# Mutating a minibinder against TolB

The starting design is an 81-residue minibinder that lays its third strand alongside a strand of the bacterial translocation protein TolB, with a loop and a helix settling against the neighbouring surface.

Target sequence: MRANPQATEIAFLMRDDAGVVQLWLISPQGSGLRQLTANRSDIQSAFNWHPSGEWLGFVLENRIALCHARSGAVTFLTAEGESAPSADAIVFSPDGKYLAWMAEWTAIVSC

Starting design: MSKDIKYGKKSLEEILRSVGWEPDAPGRFVVILKDGRVLRLYRHNESSSPSRESMIEFLRFLFKEFLKISDEEVERILKEF

Modelled complex:
Amino acid sequence: MRANPQATEIAFLMRDDAGVVQLWLISPQGSGLRQLTANRSDIQSAFNWHPSGEWLGFVLENRIALCHARSGAVTFLTAEGESAPSADAIVFSPDGKYLAWMAEWTAIVSC
Amino acid sequence: MSKDIKYGKKSLEEILRSVGWEPDAPGRFVVILKDGRVLRLYRHNESSSPSRESMIEFLRFLFKEFLKISDEEVERILKEF
């Protein structure tokens, strides 16, 4: 699990009632648990907070996705059919203006 | 294509190309790693330029950790940025 830059929320991955891996948020004190994302398929990677605390980045549907931290709205930064990103998390630059990721040379997503 | 970024003698694009990166889409660069995987760098926010210090910190991390360039060579390269 990972705290946002403001240390006001903790994000973590957990299965929802349908068994799908989603992002969830909770306060550092352990209250206010809520499901952030409602995707139809599993989040396929670790995640990182954007330095602003306004987004989280991860791999979804073999694409780089950004999720808005308040609404859970997901947008994709890569097209369908591009090389699948690796299971490694997205790396944001310190000021959040750039990101880097690796594309997997193998399609292994879990142990 | 995004505008290039230049603080010193060499621009961001010139620095990236010197270590094997190539543009592959607007605002995006790619490099092939020794293990055959690719590393991509994408400008997510174009509303303002990054600071030189933020870019240097990020490029140092990428060059050392993924490209496996020695500390001495990384500093020589980034000195021109």

Binder Val38, Arg40 and Tyr42 make backbone hydrogen bonds with TolB Ala103, Trp101 and Leu99. The binder's next loop follows TolB Lys97, and its second helix covers the surface around TolB Val91, Pro94 and Tyr98. Every structure and outcome here is a computed prediction, not a laboratory measurement.

Each mutant is compared with its parent, the best design so far. Residues belong to the binder unless marked as TolB's.

## L39M+H44W+P50H

Q: What does L39M+H44W+P50H do to the interaction with TolB?

A: It is predicted to loosen it greatly, so the parent stays. In the parent, Leu39 rests on TolB Trp101, His44 on TolB Leu66, and Pro50 on TolB Lys97 and Tyr98. The mutant cannot be placed reliably, and no single mutation can be blamed.

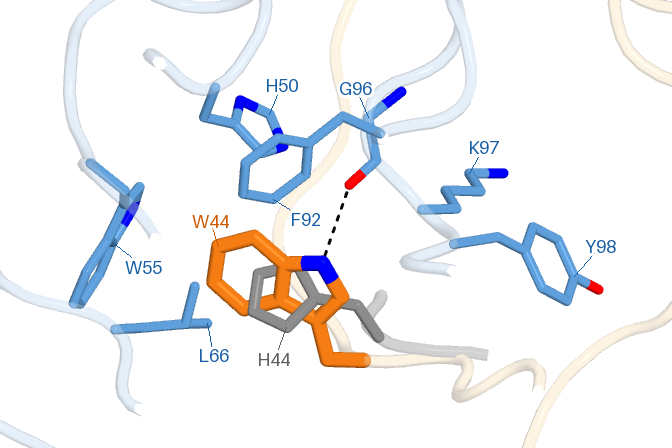
H44W near TolB His50, Trp55 and Leu66, with the old side chain gray, the new one orange and target residues blue. Dashes in these pictures mark polar contacts in a single prediction; some don't hold up in repeat predictions, and the text doesn't count them.

## L41G+R43G

Q: Does L41G+R43G do anything to binding at all?

A: Yes, it sharply weakens predicted binding and is dropped. Both strand residues lie against TolB Tyr98 in the parent, and no dependable complex emerges without them. Glycine removes that packing and probably makes the strand too flexible.

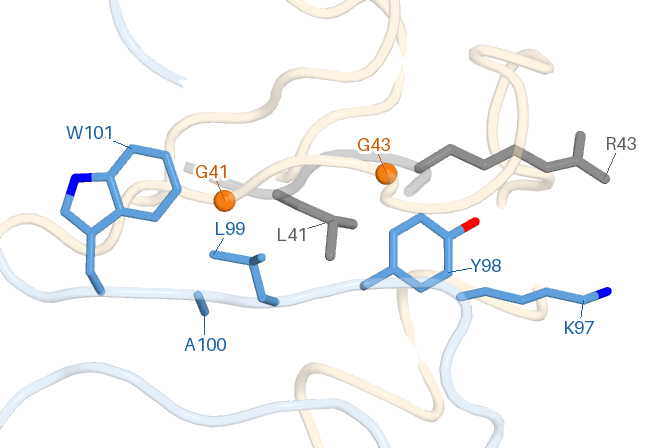
L41G+R43G beside TolB Lys97 through Trp101.

## Y42F+S49E

Q: Does Y42F+S49E improve recognition of the target?

A: No, predicted recognition is about the same, and the parent stays. Phe42 keeps the backbone bond and the contact with TolB Trp101, adding packing against TolB Leu77 and Leu99. Loop position 49 only grazes TolB Lys97 as either serine or glutamate.

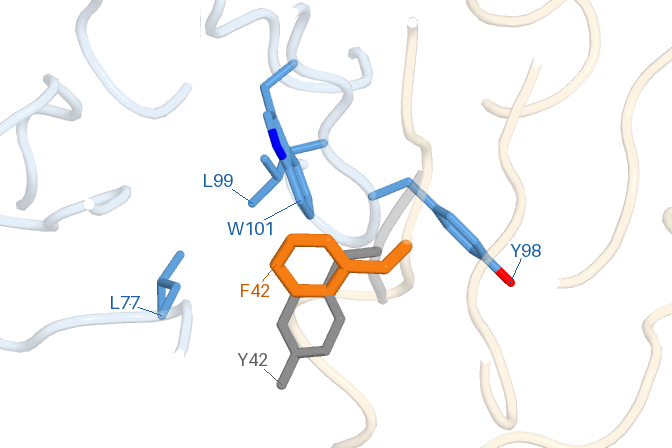
Y42F near TolB Leu77, Leu99 and Trp101.

## F58I+L62V

Q: A quick check on F58I+L62V: gain, loss or wash?

A: A large predicted loss, which is not kept. From the second helix, Phe58 spans TolB Val91 to Pro94 and Tyr98 to Ala100, while Leu62 meets TolB Ala100. The mutant has no convincing placement. Smaller, beta-branched side chains probably underfill this patch and suit a helix less well.

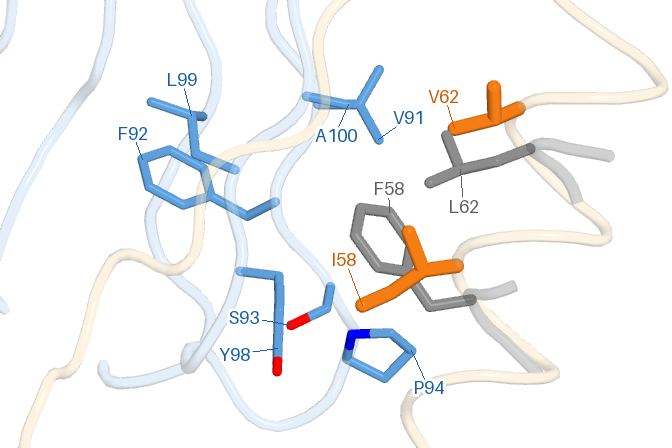
F58I+L62V facing TolB Val91, Pro94, Tyr98 and Ala100.

## D35N+Y42F

Q: Does D35N+Y42F make this a better or a worse binder?

A: Neither; it is predicted to be comparable, so the parent stays. Asn35 gives up a faint loop contact with TolB Trp105, and Arg37 gains a salt bridge to TolB Glu104. Phe42 preserves tyrosine's contacts, again suggesting that the hydroxyl matters little.

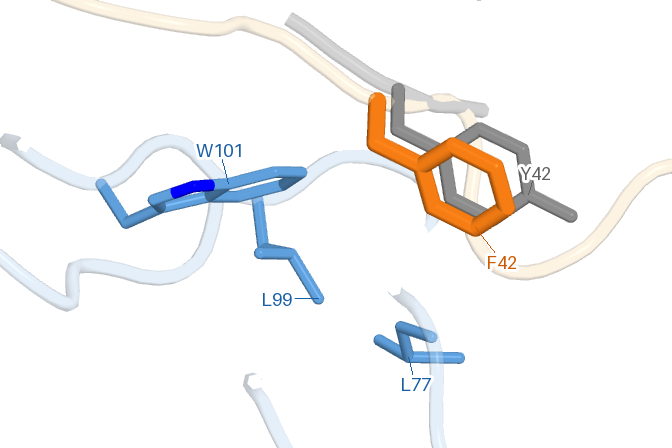
Y42F with TolB Leu77, Leu99 and Trp101.

## S54T+F61N

Q: Could S54T+F61N boost affinity for the target?

A: No, expected binding falls steeply, and the pair is discarded. In the parent's helix, Ser54 hydrogen-bonds to TolB Asp95 and Phe61 covers TolB Val91. The mutant's position is uncertain. Polar asparagine is plausibly a poor partner for valine, though threonine may contribute too.

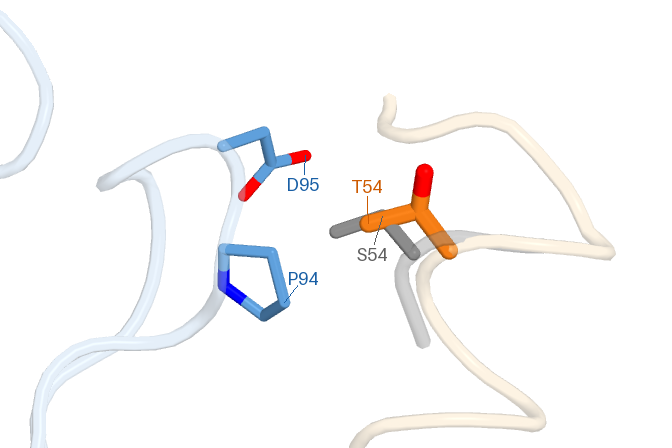
S54T beside TolB Pro94 and Asp95.

## D24I+R40H+H44W

Q: What does D24I+R40H+H44W do to the interaction?

A: It tightens the modelled interaction, and this mutant becomes the parent. Trp44 keeps histidine's contacts and extends from the loop to TolB His50, Trp55 and Leu77. His40 holds TolB Trp101 as arginine does, and Ile24, in the first strand, makes no stable contact. The broader packing may help, but the three effects cannot be separated.

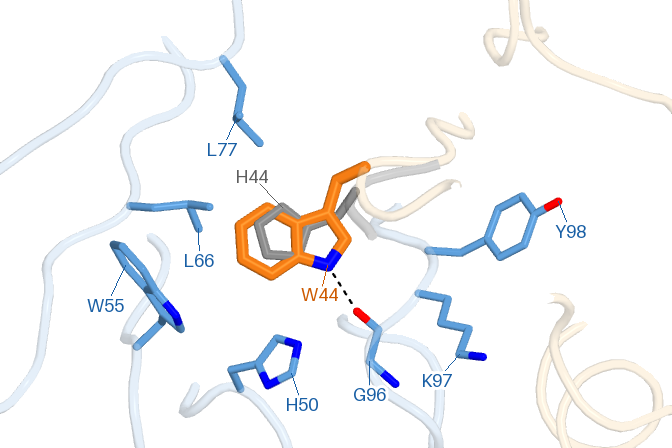
H44W among TolB His50, Trp55, Leu66 and Leu77.

## I24T+R28Y+H40M

Q: Does I24T+R28Y+H40M affect binding at all?

A: Yes, predicted binding is far weaker, so the parent stays. Arg28, in the second strand, forms a salt bridge with TolB Glu82 and joins His40 against TolB Trp101. The mutant finds no reliable fit. Tyrosine cannot supply that charge, which is one possible cause.

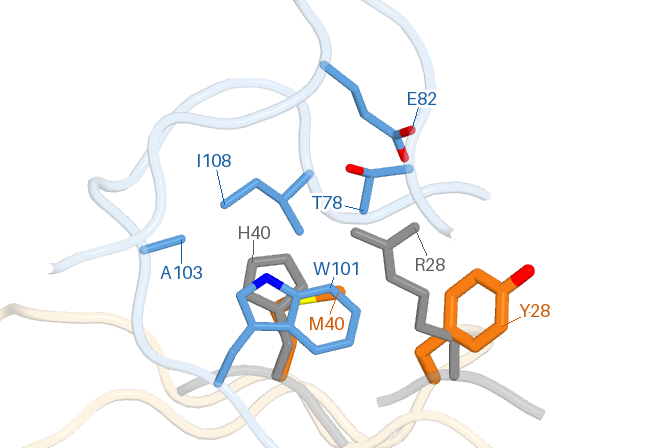
R28Y+H40M near TolB Glu82 and Trp101.

## S54K+F58L

Q: Does S54K+F58L improve recognition of TolB?

A: No, predicted recognition worsens greatly, and neither mutation is kept. Lys54 loses serine's hydrogen bonds and hardly reaches TolB Asp95, despite their opposite charges. Leu58 retains TolB Tyr98 but lets go of TolB Val91 through Pro94. New Phe66 contacts with TolB Val91 and Ala100 apparently fail to compensate.

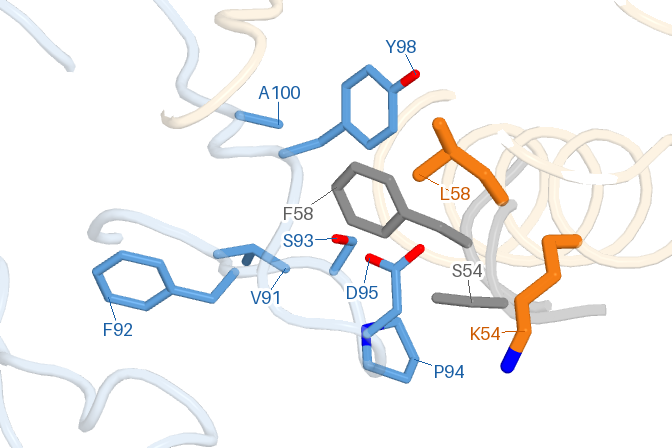
S54K+F58L against TolB Val91 through Asp95 and Tyr98.

## W44H+S49T

Q: Is W44H+S49T a gain, a loss or a wash?

A: A predicted gain, making this the new parent. His44 touches TolB Leu66 and Leu99 but gives up tryptophan's wider reach, and Thr49 loses a backbone hydrogen bond to TolB Lys97. Although Ser54 now meets TolB Pro94, the contacts do not readily explain the gain. Tryptophan is evidently not needed to outperform the start.

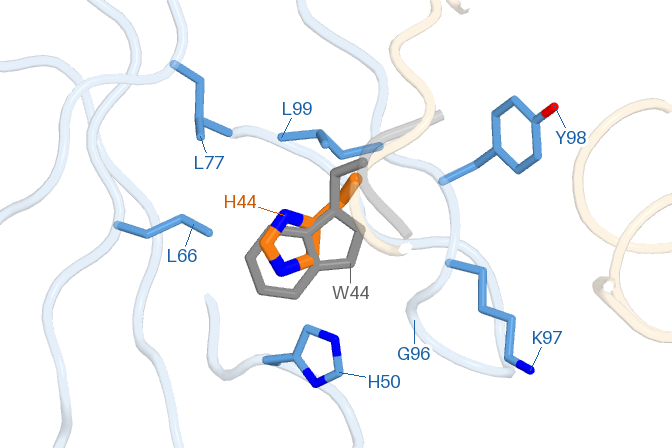
W44H near TolB His50, Leu66, Leu77 and Leu99.

## L33I+R37D+L41F

Q: Would L33I+R37D+L41F give a better or a worse binder?

A: A far worse one in the prediction, so the parent stays. Among these strand residues, Ile33 still meets TolB Met102 and Phe41 still meets TolB Tyr98. Asp37 loses contact with TolB Glu104, perhaps through charge repulsion. The helix also sheds some packing, and new contacts with TolB Trp105 do not rescue the mutant.

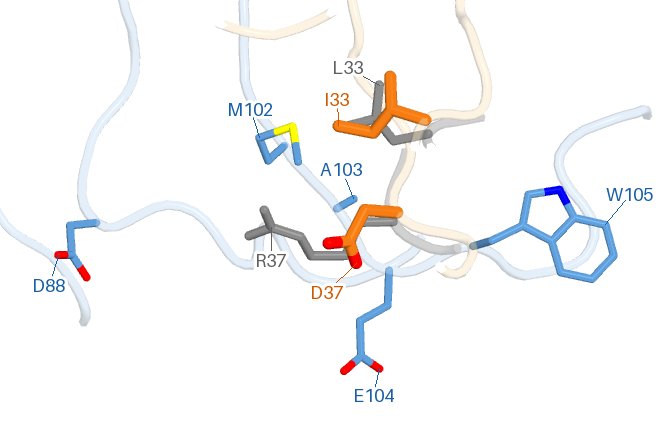
L33I+R37D near TolB Asp88, Met102 and Glu104.

## R43N+S48Y+F58V

Q: Could R43N+S48Y+F58V raise affinity for TolB?

A: No, it is expected to reduce binding severely and is dropped. The parent's Arg43 leans on TolB Tyr98, Ser48 hydrogen-bonds to TolB Lys97, and Phe58 fills its broad patch. No trustworthy arrangement emerges for the mutant. Shrinking Phe58 is again a suspect, though never tested alone.

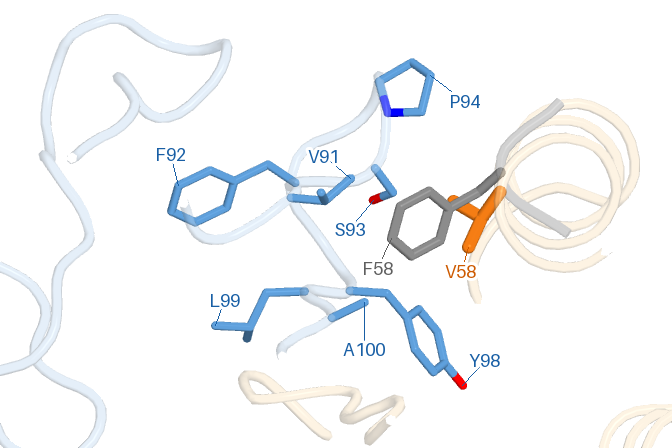
F58V facing TolB Val91, Pro94, Tyr98 and Ala100.

## Y42L+H44I

Q: What does Y42L+H44I do to the interaction with the target?

A: It tightens the predicted interaction, and both mutations pass into the parent. Leu42 keeps its backbone bond and its packing against TolB Leu77 and Trp101. Ile44 leaves TolB Leu66 and nestles against TolB Phe92 and Gly96 through Leu99. Elsewhere, Arg28 regains TolB Trp101 and Ile32 reaches TolB Val109. The aliphatic pair may let the strand and loop sit more snugly.

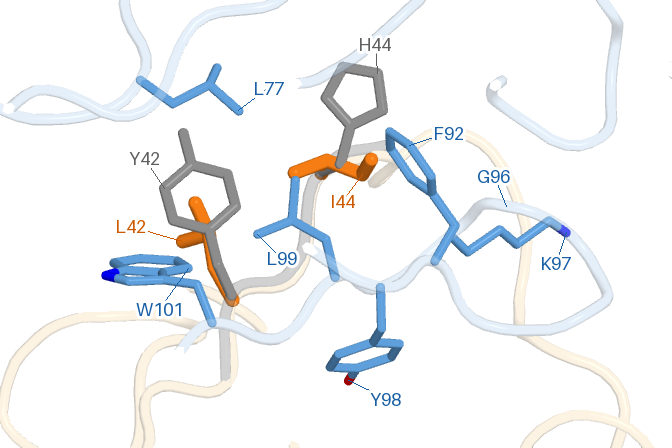
Y42L+H44I among TolB Leu77, Phe92, Leu99 and Trp101.

## V38R+S54N

Q: Does V38R+S54N do anything to binding?

A: Not really; it is predicted to be neutral, and the parent stays. Position 38 bonds to TolB Ala103 through its backbone, which arginine does as well. Asn54 still touches TolB Asp95 without serine's hydrogen bonds, suggesting that those bonds are dispensable.

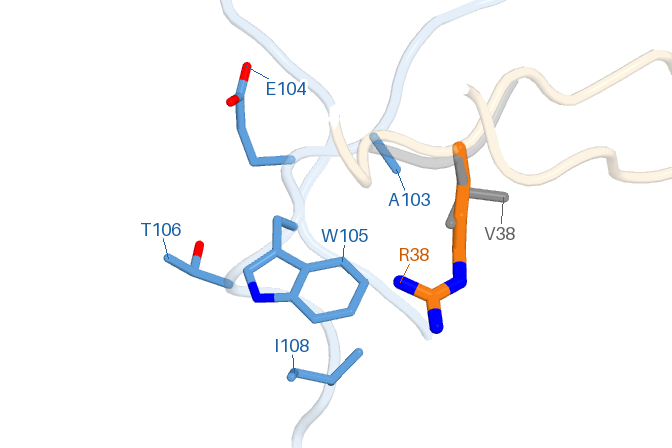
V38R beside TolB Ala103 through Thr106.

## V38L+L39N+P50Q

Q: Does V38L+L39N+P50Q confer better recognition of TolB?

A: No, computed recognition is much worse, and the mutant is set aside. Leu38 keeps its backbone bond. Asn39 adds a hydrogen bond to the backbone of TolB Trp101 but puts a polar group beside TolB Met102, while Gln50 loses proline's contact with TolB Tyr98. Poorer hydrophobic packing and a looser loop could both contribute.

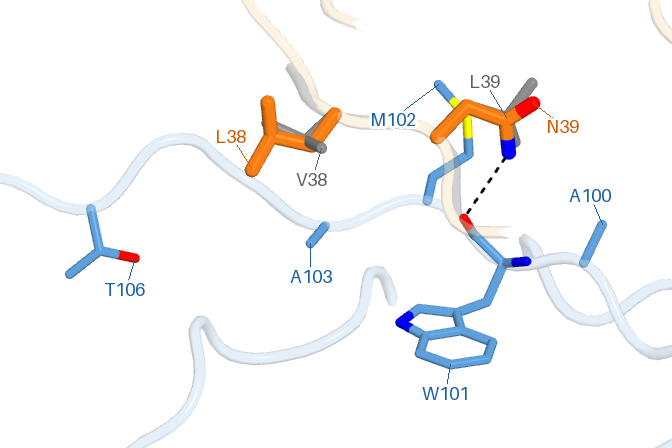
V38L+L39N beside TolB Trp101, Met102 and Ala103.

## I44A+S48A

Q: A quick check on I44A+S48A: gain, loss or wash?

A: A predicted wash, so the parent stays. Ala44 loses most of isoleucine's packing but keeps the backbone bond to TolB Lys97. Ala48 trades hydrogen bonds for simple contact with that lysine, and Leu42 picks up packing against TolB Leu99. The loop's backbone may matter more than these two side chains.

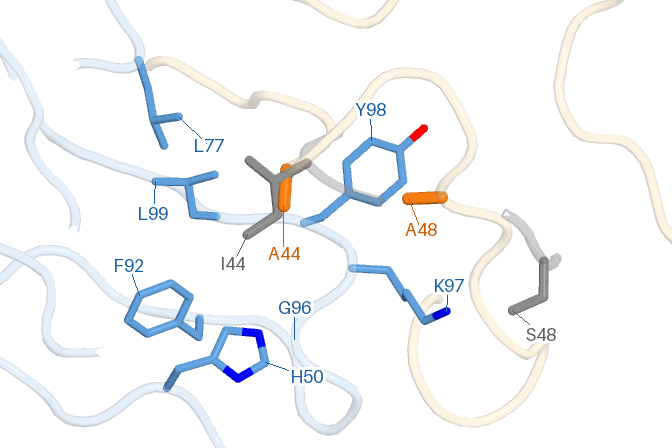
I44A+S48A near TolB Phe92, Lys97 and Leu99.

## The best design

The best design is the Y42L+H44I mutant, which carries D24I+R40H+Y42L+H44I+S49T relative to the start. It is predicted to bind far better than the start, with a confidently modelled interface.

Final sequence: MSKDIKYGKKSLEEILRSVGWEPIAPGRFVVILKDGRVLHLLRINESSTPSRESMIEFLRFLFKEFLKISDEEVERILKEF

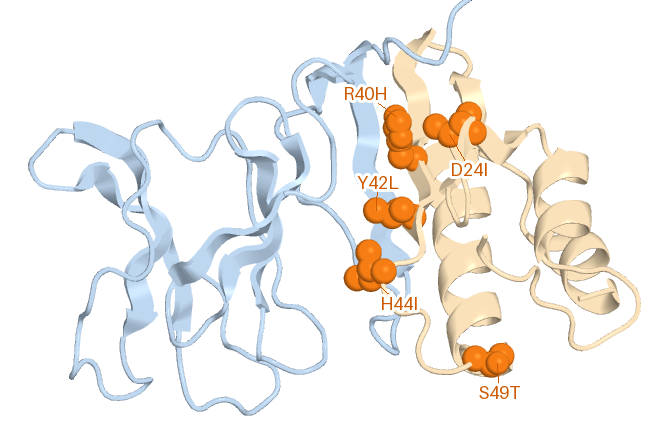
The whole final complex, with TolB pale blue, the binder pale orange and side chains that differ from the start as orange spheres.

## What TolB wants from a binder

The predictions favor backbone pairing from binder positions 38, 40, 42 and 44 to TolB Ala103, Trp101, Leu99 and Lys97. Side chains here have some freedom: the best design uses His40, Leu42 and Ile44, but mutants carrying Arg38 or Ala44 hold level. The side-chain hydrogen bonds of Ser48 and Ser54 also seem optional.

They also favor hydrophobic cover beside that strand: Phe58 across the TolB patch around Val91, Pro94 and Tyr98, flanked by Phe61 and Leu62, and Leu39 on TolB Met102. Leu41, Arg43 and Pro50 surround TolB Tyr98. Positive charges at Arg28 and Arg37 complement TolB Glu82 and Asp88.

The changes to avoid, all inferred from combined mutations, are smaller side chains at binder position 58, glycine in the pairing strand, polar residues at 39 or 61, replacement of Pro50, and loss of positive charge at 28 or 37.